Shaping a nanobody against a glutathione S-transferase domain

Our target is a glutathione S-transferase domain-containing protein from Pseudomonadota, and the sequence here may be just one domain of it. The site is built mostly from helices and loops, with aromatic and aliphatic side chains lying among lysines and arginines.

Here is the target: MTIRFYDLVGTDQRRMSPYGWRVRMALAHKGLDSEWVPVRFTDKEIIGFSGQKLVPVLVDGDTTIHDSWAIVNHLETAYPDRPSIFGDSGGKALAEFVMHWTNTQVHPHLIKLILGDVFRIVLPEDQSYFRESREKRFGMTLEAFTDQSPERLAAFRAALEPMRLCLASRPYLAGAAPSYADYALFGSLQWARCGSPLKLLDPSDPLYGWRQRLLESFDGMPGKAVGFAA

And here is the starting binder, a nanobody of 118 residues: QVQLQESGGGLVQPGGSLRLSCAASGSTYPLFAMGWYRQVPGKERELVATIIIDGTTAFADSARGRFTISRGNAKNTVYLQMNNLKPEDTAVYYCWSDRDGIFSPETWGQGTQVTVSS

In silico complex, binder last:
């Protein structure tokens, strides 16, 4: 029975959600085949069966799950014979910390850096909705909200220092192999690569090499996704 | 699931002041954006003020100069100080939040009545 994975779509079939990318990496890690069902911002009826209007949504047999963290925990529990998404006994706690750190300490900088670029890769039929809803929420234009100044970029890069320091001595957060702890941040960087040409990482940054290794993982699946050059 | 609870509404004379408060529960981390909308019966909700996690604020023209907004990030609280109130400020005021600033759901409070009676 094929897993169905409902996630956002942009121009040229771009996969443009940080949370969708976290799930996509987890599916690949488990070696699970899935059917991507593209969801547009203005087509919320396609996921009405889930009882709510947000992606990602995963359907696994008779089970419907929404919320990326809930989805990943489902995959771990339902497919115990496949490689663990979290690794050893401490890996889930590490991954949960990195997820919360990314959502609270990294995303605020990243959103201000790239939201205007993301608008440009939203499907044309969704662009009026995207602009109007975000401008209503924030009380300013997308252009006024977006800040690609050297100062904002430096603040974003500084926020990553704890991760950078960990990766100075090992290839992935949990050690020699990637786990969901890596995918929690990588999903956000992959969202950025898919949605913005802005160069977020200097090539000399250990995080640049770490991201490159993840882009090449799973037969190059993340690197083959439509996006901008890193 | 974020839940929002407003307080501080009431009846006030023109020229008076009110301070609206909103507390969020169900989130262990600071919400990306919080703010206030208001609604007069028969009309759409309209923005009053927003404040983003980094302190950036925005105001509707009708509120600018008379209202201020502040937040407590650690407790996910947001406050609207409304000064020099006018009868046209009479409305139900809704606390509003956006969890992550990307694709998360908007969350709305139940609303609190503000009445400015001449």
């Amino acid at each position: 029975m094929t897993i169905r994975f409902y996630d956002l779509v942009g121009t040229d079939q771009r996969r443009m959600s940080p949370y969708g990318w976290r799930v996509r990496m987890a599916l690949a890690h488990k070696g699970l085949d899935s059917e991507w069902v593209p969801v547009r911002f203005t087509d919320k009826e396609i996921i009405g069966f889930s009882g709510q209007k947000l992606v990602p949504v995963l359907v696994d047999g008779d089970t419907t799950i929404h919320d990326s963290w809930a989805i990943v925990n489902h995959l771990e529990t339902a497919y115990p014979d496949r490689p663990s998404i979290f690794g050893d006994s401490g890996g889930k706690a590490l991954a949960e910390f990195v997820m919360h750190w990314t959502n609270t300490q990294v995303h605020p900088h990243l959103i201000k850096l790239i939201l205007g670029d993301v608008f440009r890769i939203v499907l044309p039929e969704d662009q009026s909705y995207f602009r109007e809803s975000r401008e209503k929420r924030f009380g300013m234009t997308l252009e006024a909200f977006t800040d690609q100044s050297p100062e904002r970029l430096a603040a974003f890069r500084a926020a990553l220092e704890p991760m950078r320091l960990c990766l100075a001595s090992r290839p992935y957060l949990a050690g020699a192999a990637p786990s969901y702890a890596d995918y929690a941040l990588f999903g956000s960087l992959q969202w950025a690569r898919c949605g913005s040409p802005l160069k977020l990482l200097d090539p000399s940054d250990p995080l640049y090499g770490w991201r490159q290794r993840l882009l090449e993982s799973f037969d190059g699946m993340p690197g083959k996704a439509v996006g901008f050059a890193a | 699931q974020v839940q929002l609870q407003e307080s501080g509404g009431g009846l006030v004379q023109p020229g008076g002041s009110l301070r609206l408060s909103c507390a969020a529960s169900g989130s262990t981390y600071p919400l990306f954006a919080m703010g206030w909308y208001r609604q007069v019966p028969g009309k759409e909700r309209e923005l009053v003020a927003t404040i983003i996690i980094d302190g950036t604020t925005a105001f509707a023209d009708s509120a600018r100069g008379r209202f201020t907004i502040s937040r407590g990030n650690a407790k996910n609280t947001v406050y609207l100080q409304m000064n020099n109130l006018k009868p046209e400020d009479t409305a139900v005021y809704y606390c509003w939040s956006d969890r992550d600033g990307i694709f998360s759901p908007e969350t709305w409070g139940q609303g609190t009545q503000v009445t400015v009676s001449s």

All structures and outcomes here are computed predictions, and real binding may differ. Residues are numbered sequentially along each chain, not by an antibody scheme. Each mutant is made from, and compared with, the best design so far, which I call the current lead.

We begin in the binder's CDR2 loop with Thr56Ile, where the threonine hydrogen-bonds to target Lys112. Introduce it and what you get is a decline in predicted binding. Isoleucine rests against the lysine but has no hydroxyl, and the lost hydrogen bond may be the cost.

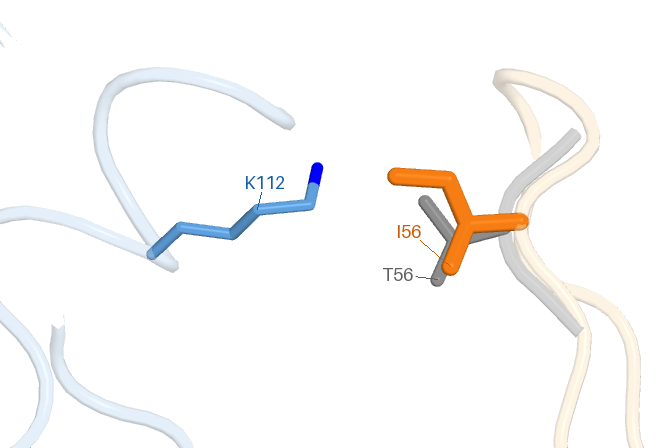
Thr56Ile beside target Lys112, with the old side chain in gray, the new one in orange and target residues in blue. Each close-up shows one of several predicted models, with close polar atoms joined by dashes; the discussion ignores those that don't recur across predictions.

Phe103Lys, in CDR3, replaces a ring that lies against target Leu8, Phe41 and Phe130. Checked in silico, it looks like an upgrade, and it becomes the current lead. The lysine only grazes the target, near Phe41, Lys53 and Tyr129 among others, so its own contacts explain little. The gain may come from a shift in pose, which lets binder Tyr29 hydrogen-bond to target Asp67 and brings binder Phe32 against target Arg137.

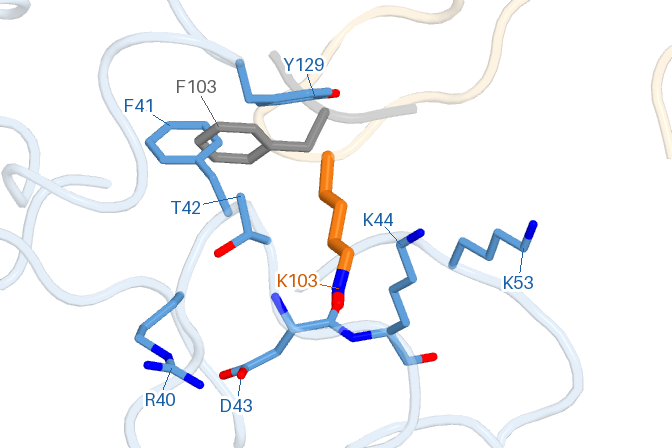
Phe103Lys, with target residues including Phe41, Lys53 and Tyr129.

Phe32Leu, in CDR1, alters a residue touching target Ile111, Arg137 and Phe138. According to the structural model, it decreases binding. Leucine keeps Ile111 and Phe138 but loses Arg137, and as the binder moves, its Tyr29 leaves target Asp67. The ring seems to support this particular pose.

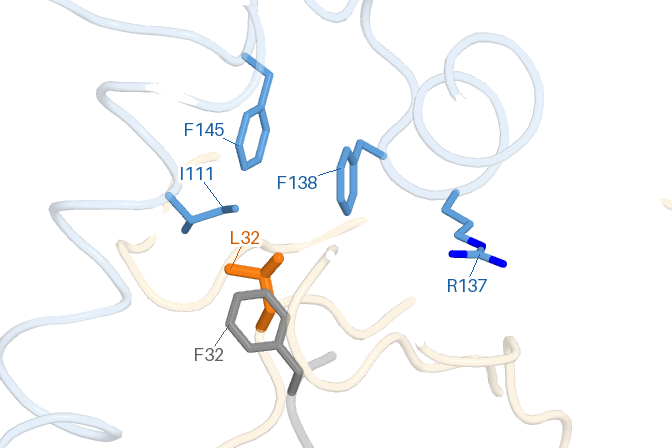
Phe32Leu among target Ile111, Arg137, Phe138 and Phe145.

Ala58Leu enlarges a CDR2 residue that sits against target Gly139. This mutant is predicted to lower affinity. Leucine reaches target Phe138 and Phe145 instead, and hydrogen bonds appear elsewhere, so the contacts do not account for the decline.

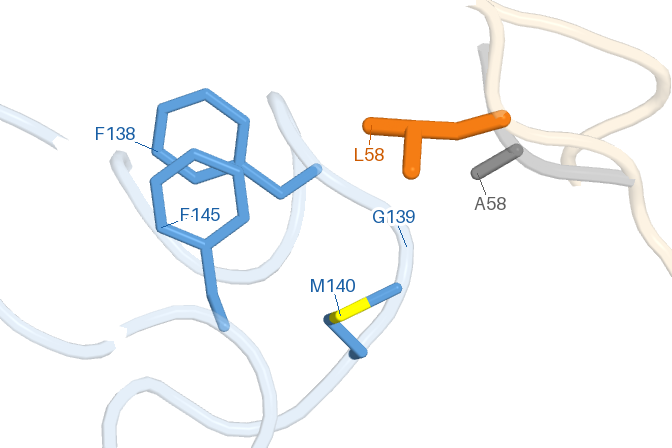
Ala58Leu near target Phe138, Gly139, Met140 and Phe145.

Thr56Glu puts an acid in place of the threonine that touches and hydrogen-bonds to target Lys112. This form is expected to grip the target less tightly. Glutamate does make a salt bridge with the lysine, but binder Trp108 loses contact with target Lys136. Taken with the isoleucine result, this suggests that a small polar side chain fits best here.

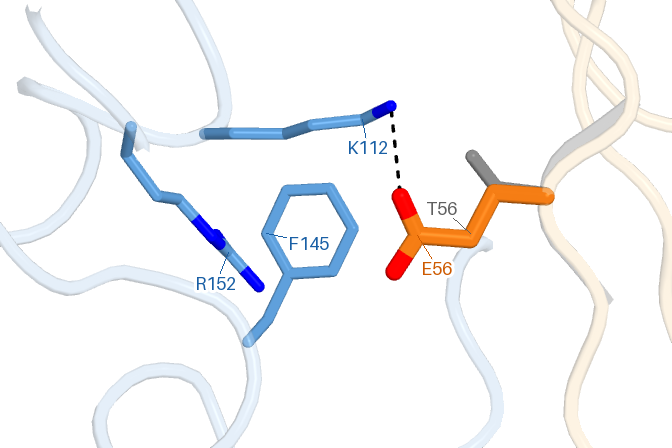
Thr56Glu with target Lys112, Phe145 and Arg152.

Ile53Ser shrinks a CDR2 side chain that leans on target Thr104. Make this substitution and you get a steep fall in modelled binding. Serine only brushes target Pro108, the pose changes, and binder Tyr29 loses its bond to target Asp67. Isoleucine's nonpolar bulk probably helps seat the loop on this helix.

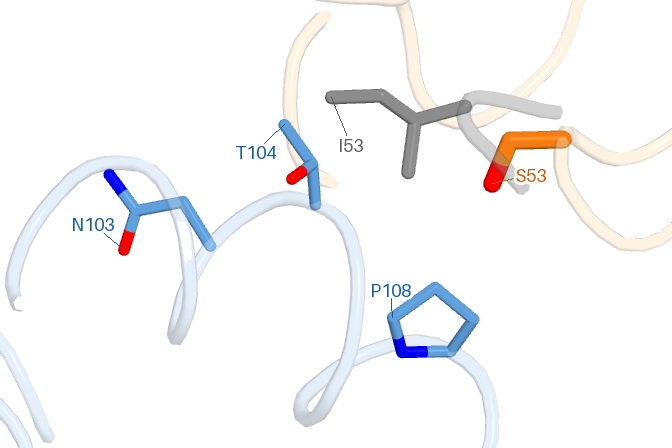
Ile53Ser beside target Asn103, Thr104 and Pro108.

Thr50Asp adds a charge in CDR2, where threonine skims the target stretch from Lys136 to Gly139. In silico it looks like a major downgrade. The model cannot place the binder reliably, so there are no contacts to read. One possibility is that a carboxylate here is shielded from water without reaching a positive partner.

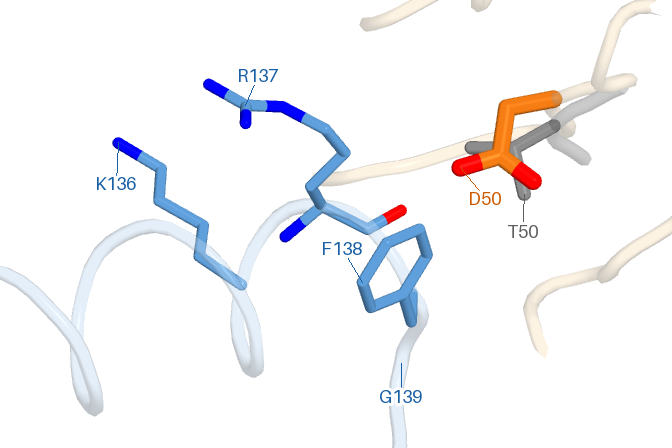
Thr50Asp with target Lys136, Arg137, Phe138 and Gly139.

Thr50Ile makes that same lightly engaged threonine nonpolar. According to the model, binding is essentially unaffected, and the current lead stays. Isoleucine meets target Arg137, while binder Ile52 loses target Phe138, so gains and losses may cancel. The position appears to tolerate hydrocarbon much better than negative charge.

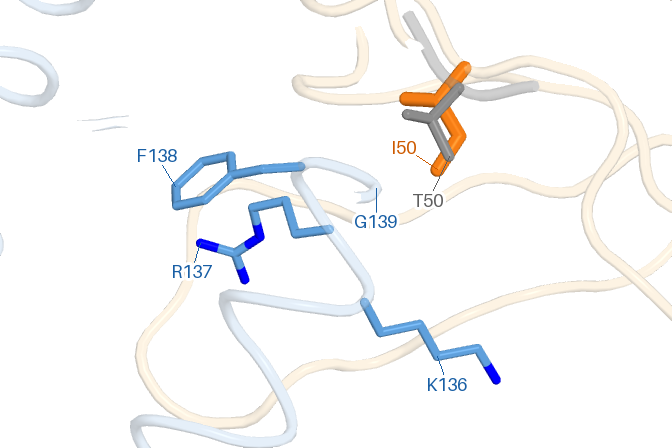
Thr50Ile with target Lys136, Arg137, Phe138 and Gly139.

Ile53Tyr sets an aromatic ring where isoleucine meets target Thr104. The prediction classes this mutant as strongly affinity-lowering, and no dependable bound arrangement emerges. With serine apparently too small and tyrosine perhaps too bulky, I infer a preference for a medium-sized aliphatic side chain.

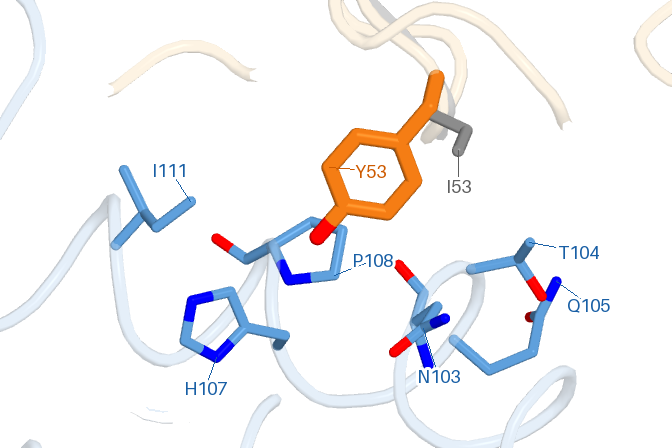
Ile53Tyr laid onto the earlier pose, with target residues including Thr104, His107 and Pro108.

Arg99Pro, in CDR3, replaces an arginine in only glancing contact with target Leu54 and Arg137. The proline form is predicted to hold on about as tightly, and it is not kept. Proline settles against Leu54, but in the shifted pose binder Phe32 loses target Arg137 and Phe138, which looks like an even trade.

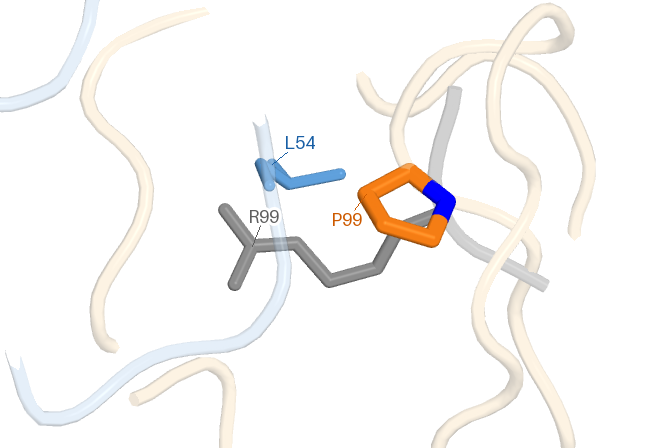
Arg99Pro next to target Leu54.

Trp96Ile removes a large CDR3 ring that lies against target Lys136 and Arg137. Introduce it and predicted binding improves, so the current lead now carries Trp96Ile + Phe103Lys. Isoleucine keeps only Lys136, and the binder resettles. Its Tyr29 trades target Asp67 for Thr104, and its Phe32 leaves target Arg137 and gains Pro108 and Phe145. The smaller residue plausibly allows a better fit against that hydrophobic patch.

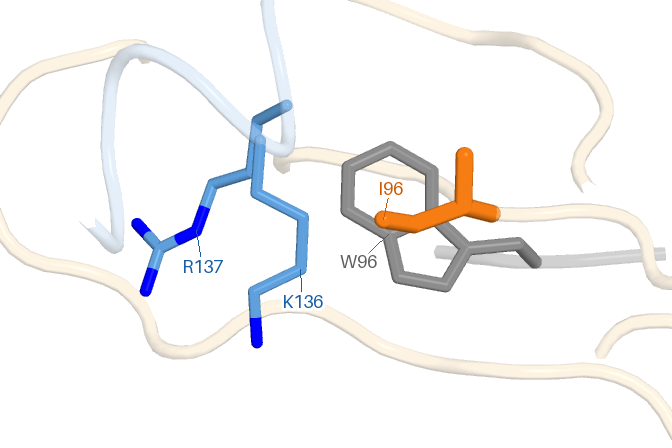
Trp96Ile beside target Lys136 and Arg137.

Phe32Leu now comes up in this background, where the ring touches target Pro108, Ile111, Phe138 and Phe145. Checked computationally, it looks like an upgrade, and it joins the current lead. Leucine holds all of these but Pro108, binder Tyr29 gains a hydrogen bond to target Asn103, and binder Ile52 reaches target Met140, though CDR3 gives up some contacts. The same substitution hurt earlier. The likely difference is that the pose no longer relies on the ring meeting target Arg137.

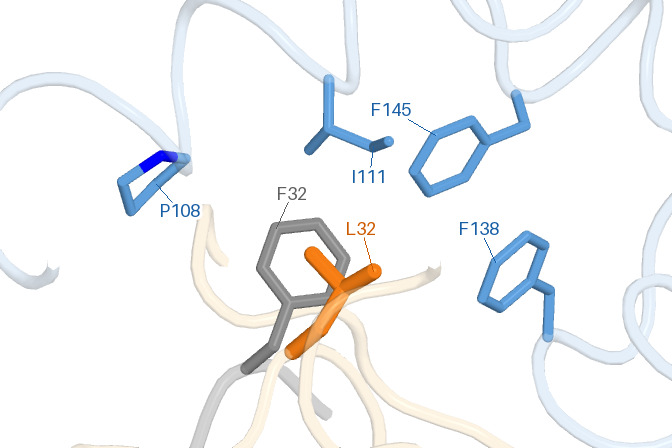
Phe32Leu among target Pro108, Ile111, Phe138 and Phe145.

Tyr29Gln changes a CDR1 residue that hydrogen-bonds to target His100 and Asn103 and also touches Thr104. In the model it leaves binding about the same, and tyrosine stays. Glutamine hardly reaches the target, but binder Pro30 picks up target Thr104 and binder Pro105 picks up target Leu54, which may compensate.

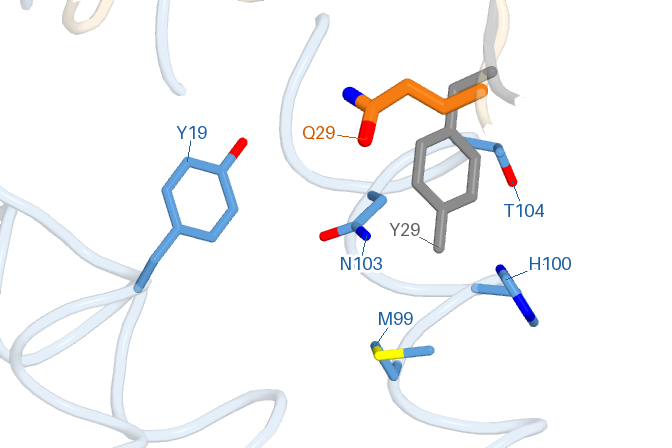
Tyr29Gln with target residues including Tyr19, His100, Asn103 and Thr104.

Leu32Ile swaps in an isomer of the leucine that nestles among target Ile111, Phe138 and Phe145. This mutant is computed to lower affinity sharply. Isoleucine keeps Phe145 and gains target Pro108, but loses Ile111 and Phe138. Branching closer to the backbone probably gives it a poorer shape for this patch.

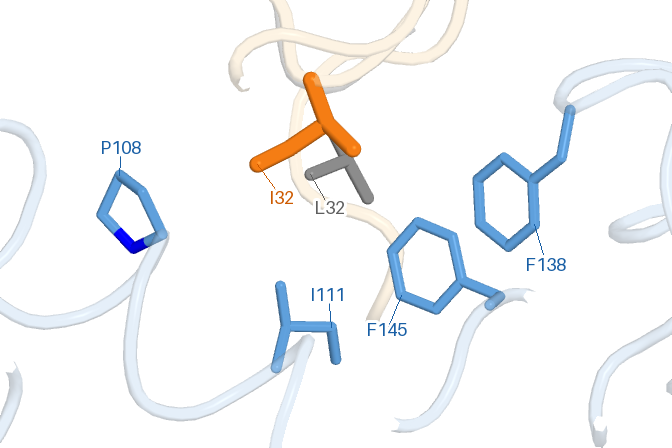
Leu32Ile among target Pro108, Ile111, Phe138 and Phe145.

Pro105Val replaces a CDR3 proline resting on target Lys53. The valine form is expected to grip about as tightly, so the current lead stands. Valine makes the same contact, which may be all that is needed here, although binder Ser104 loses a backbone hydrogen bond to target Arg137.

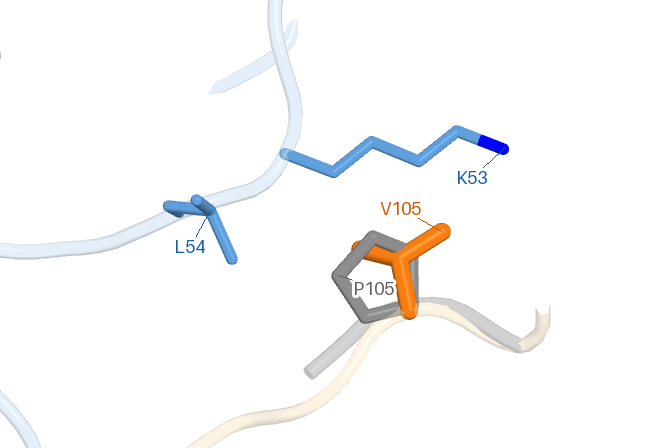
Pro105Val beside target Lys53 and Leu54.

The best design overall is therefore Phe32Leu + Trp96Ile + Phe103Lys. It is predicted to bind far better than the starting nanobody, and its interface is modelled with confidence.

Here is its sequence: QVQLQESGGGLVQPGGSLRLSCAASGSTYPLLAMGWYRQVPGKERELVATIIIDGTTAFADSARGRFTISRGNAKNTVYLQMNNLKPEDTAVYYCISDRDGIKSPETWGQGTQVTVSS

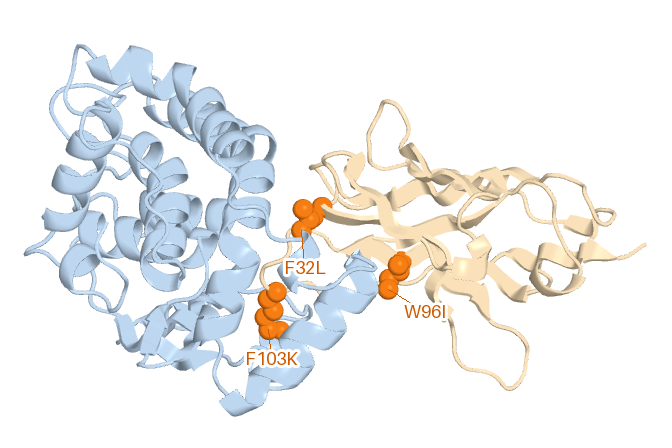
The final complex, with the target in pale blue, the binder in pale orange and the side chains of Phe32Leu + Trp96Ile + Phe103Lys as orange spheres.

So what does this target want from a binder? The predictions favor well-fitted aliphatic side chains on its hydrophobic patch. Binder Leu32 and Ile52 together cover target Ile111, Phe138, Met140 and Phe145, while binder Ile53 meets target Pro108. The preference for leucine over phenylalanine at binder position 32 appears only once isoleucine has replaced tryptophan at 96, beside target Lys136 and Arg137. At binder position 103, lysine is favored over phenylalanine, and in the final model it hydrogen-bonds to the backbone of target Lys53.

Around that patch, the model pairs the target's positive charges with acids: binder Asp54 with target Lys112 and Arg152, binder Asp98 with target Arg137, and binder Glu106 with target Lys136. Binder Asp100 and Ile102 engage target Tyr19 and His107. None of these binder residues was varied, so their importance is inferred from the structure alone. Binder positions 29, 99 and 105 each tolerate the one alternative tried.

Above all, the predictions argue against serine or tyrosine at binder position 53, aspartate at 50 and isoleucine at 32. They also favor keeping 58 small, and keeping threonine at 56 over a hydrophobic residue or a longer acid, even one that adds a salt bridge.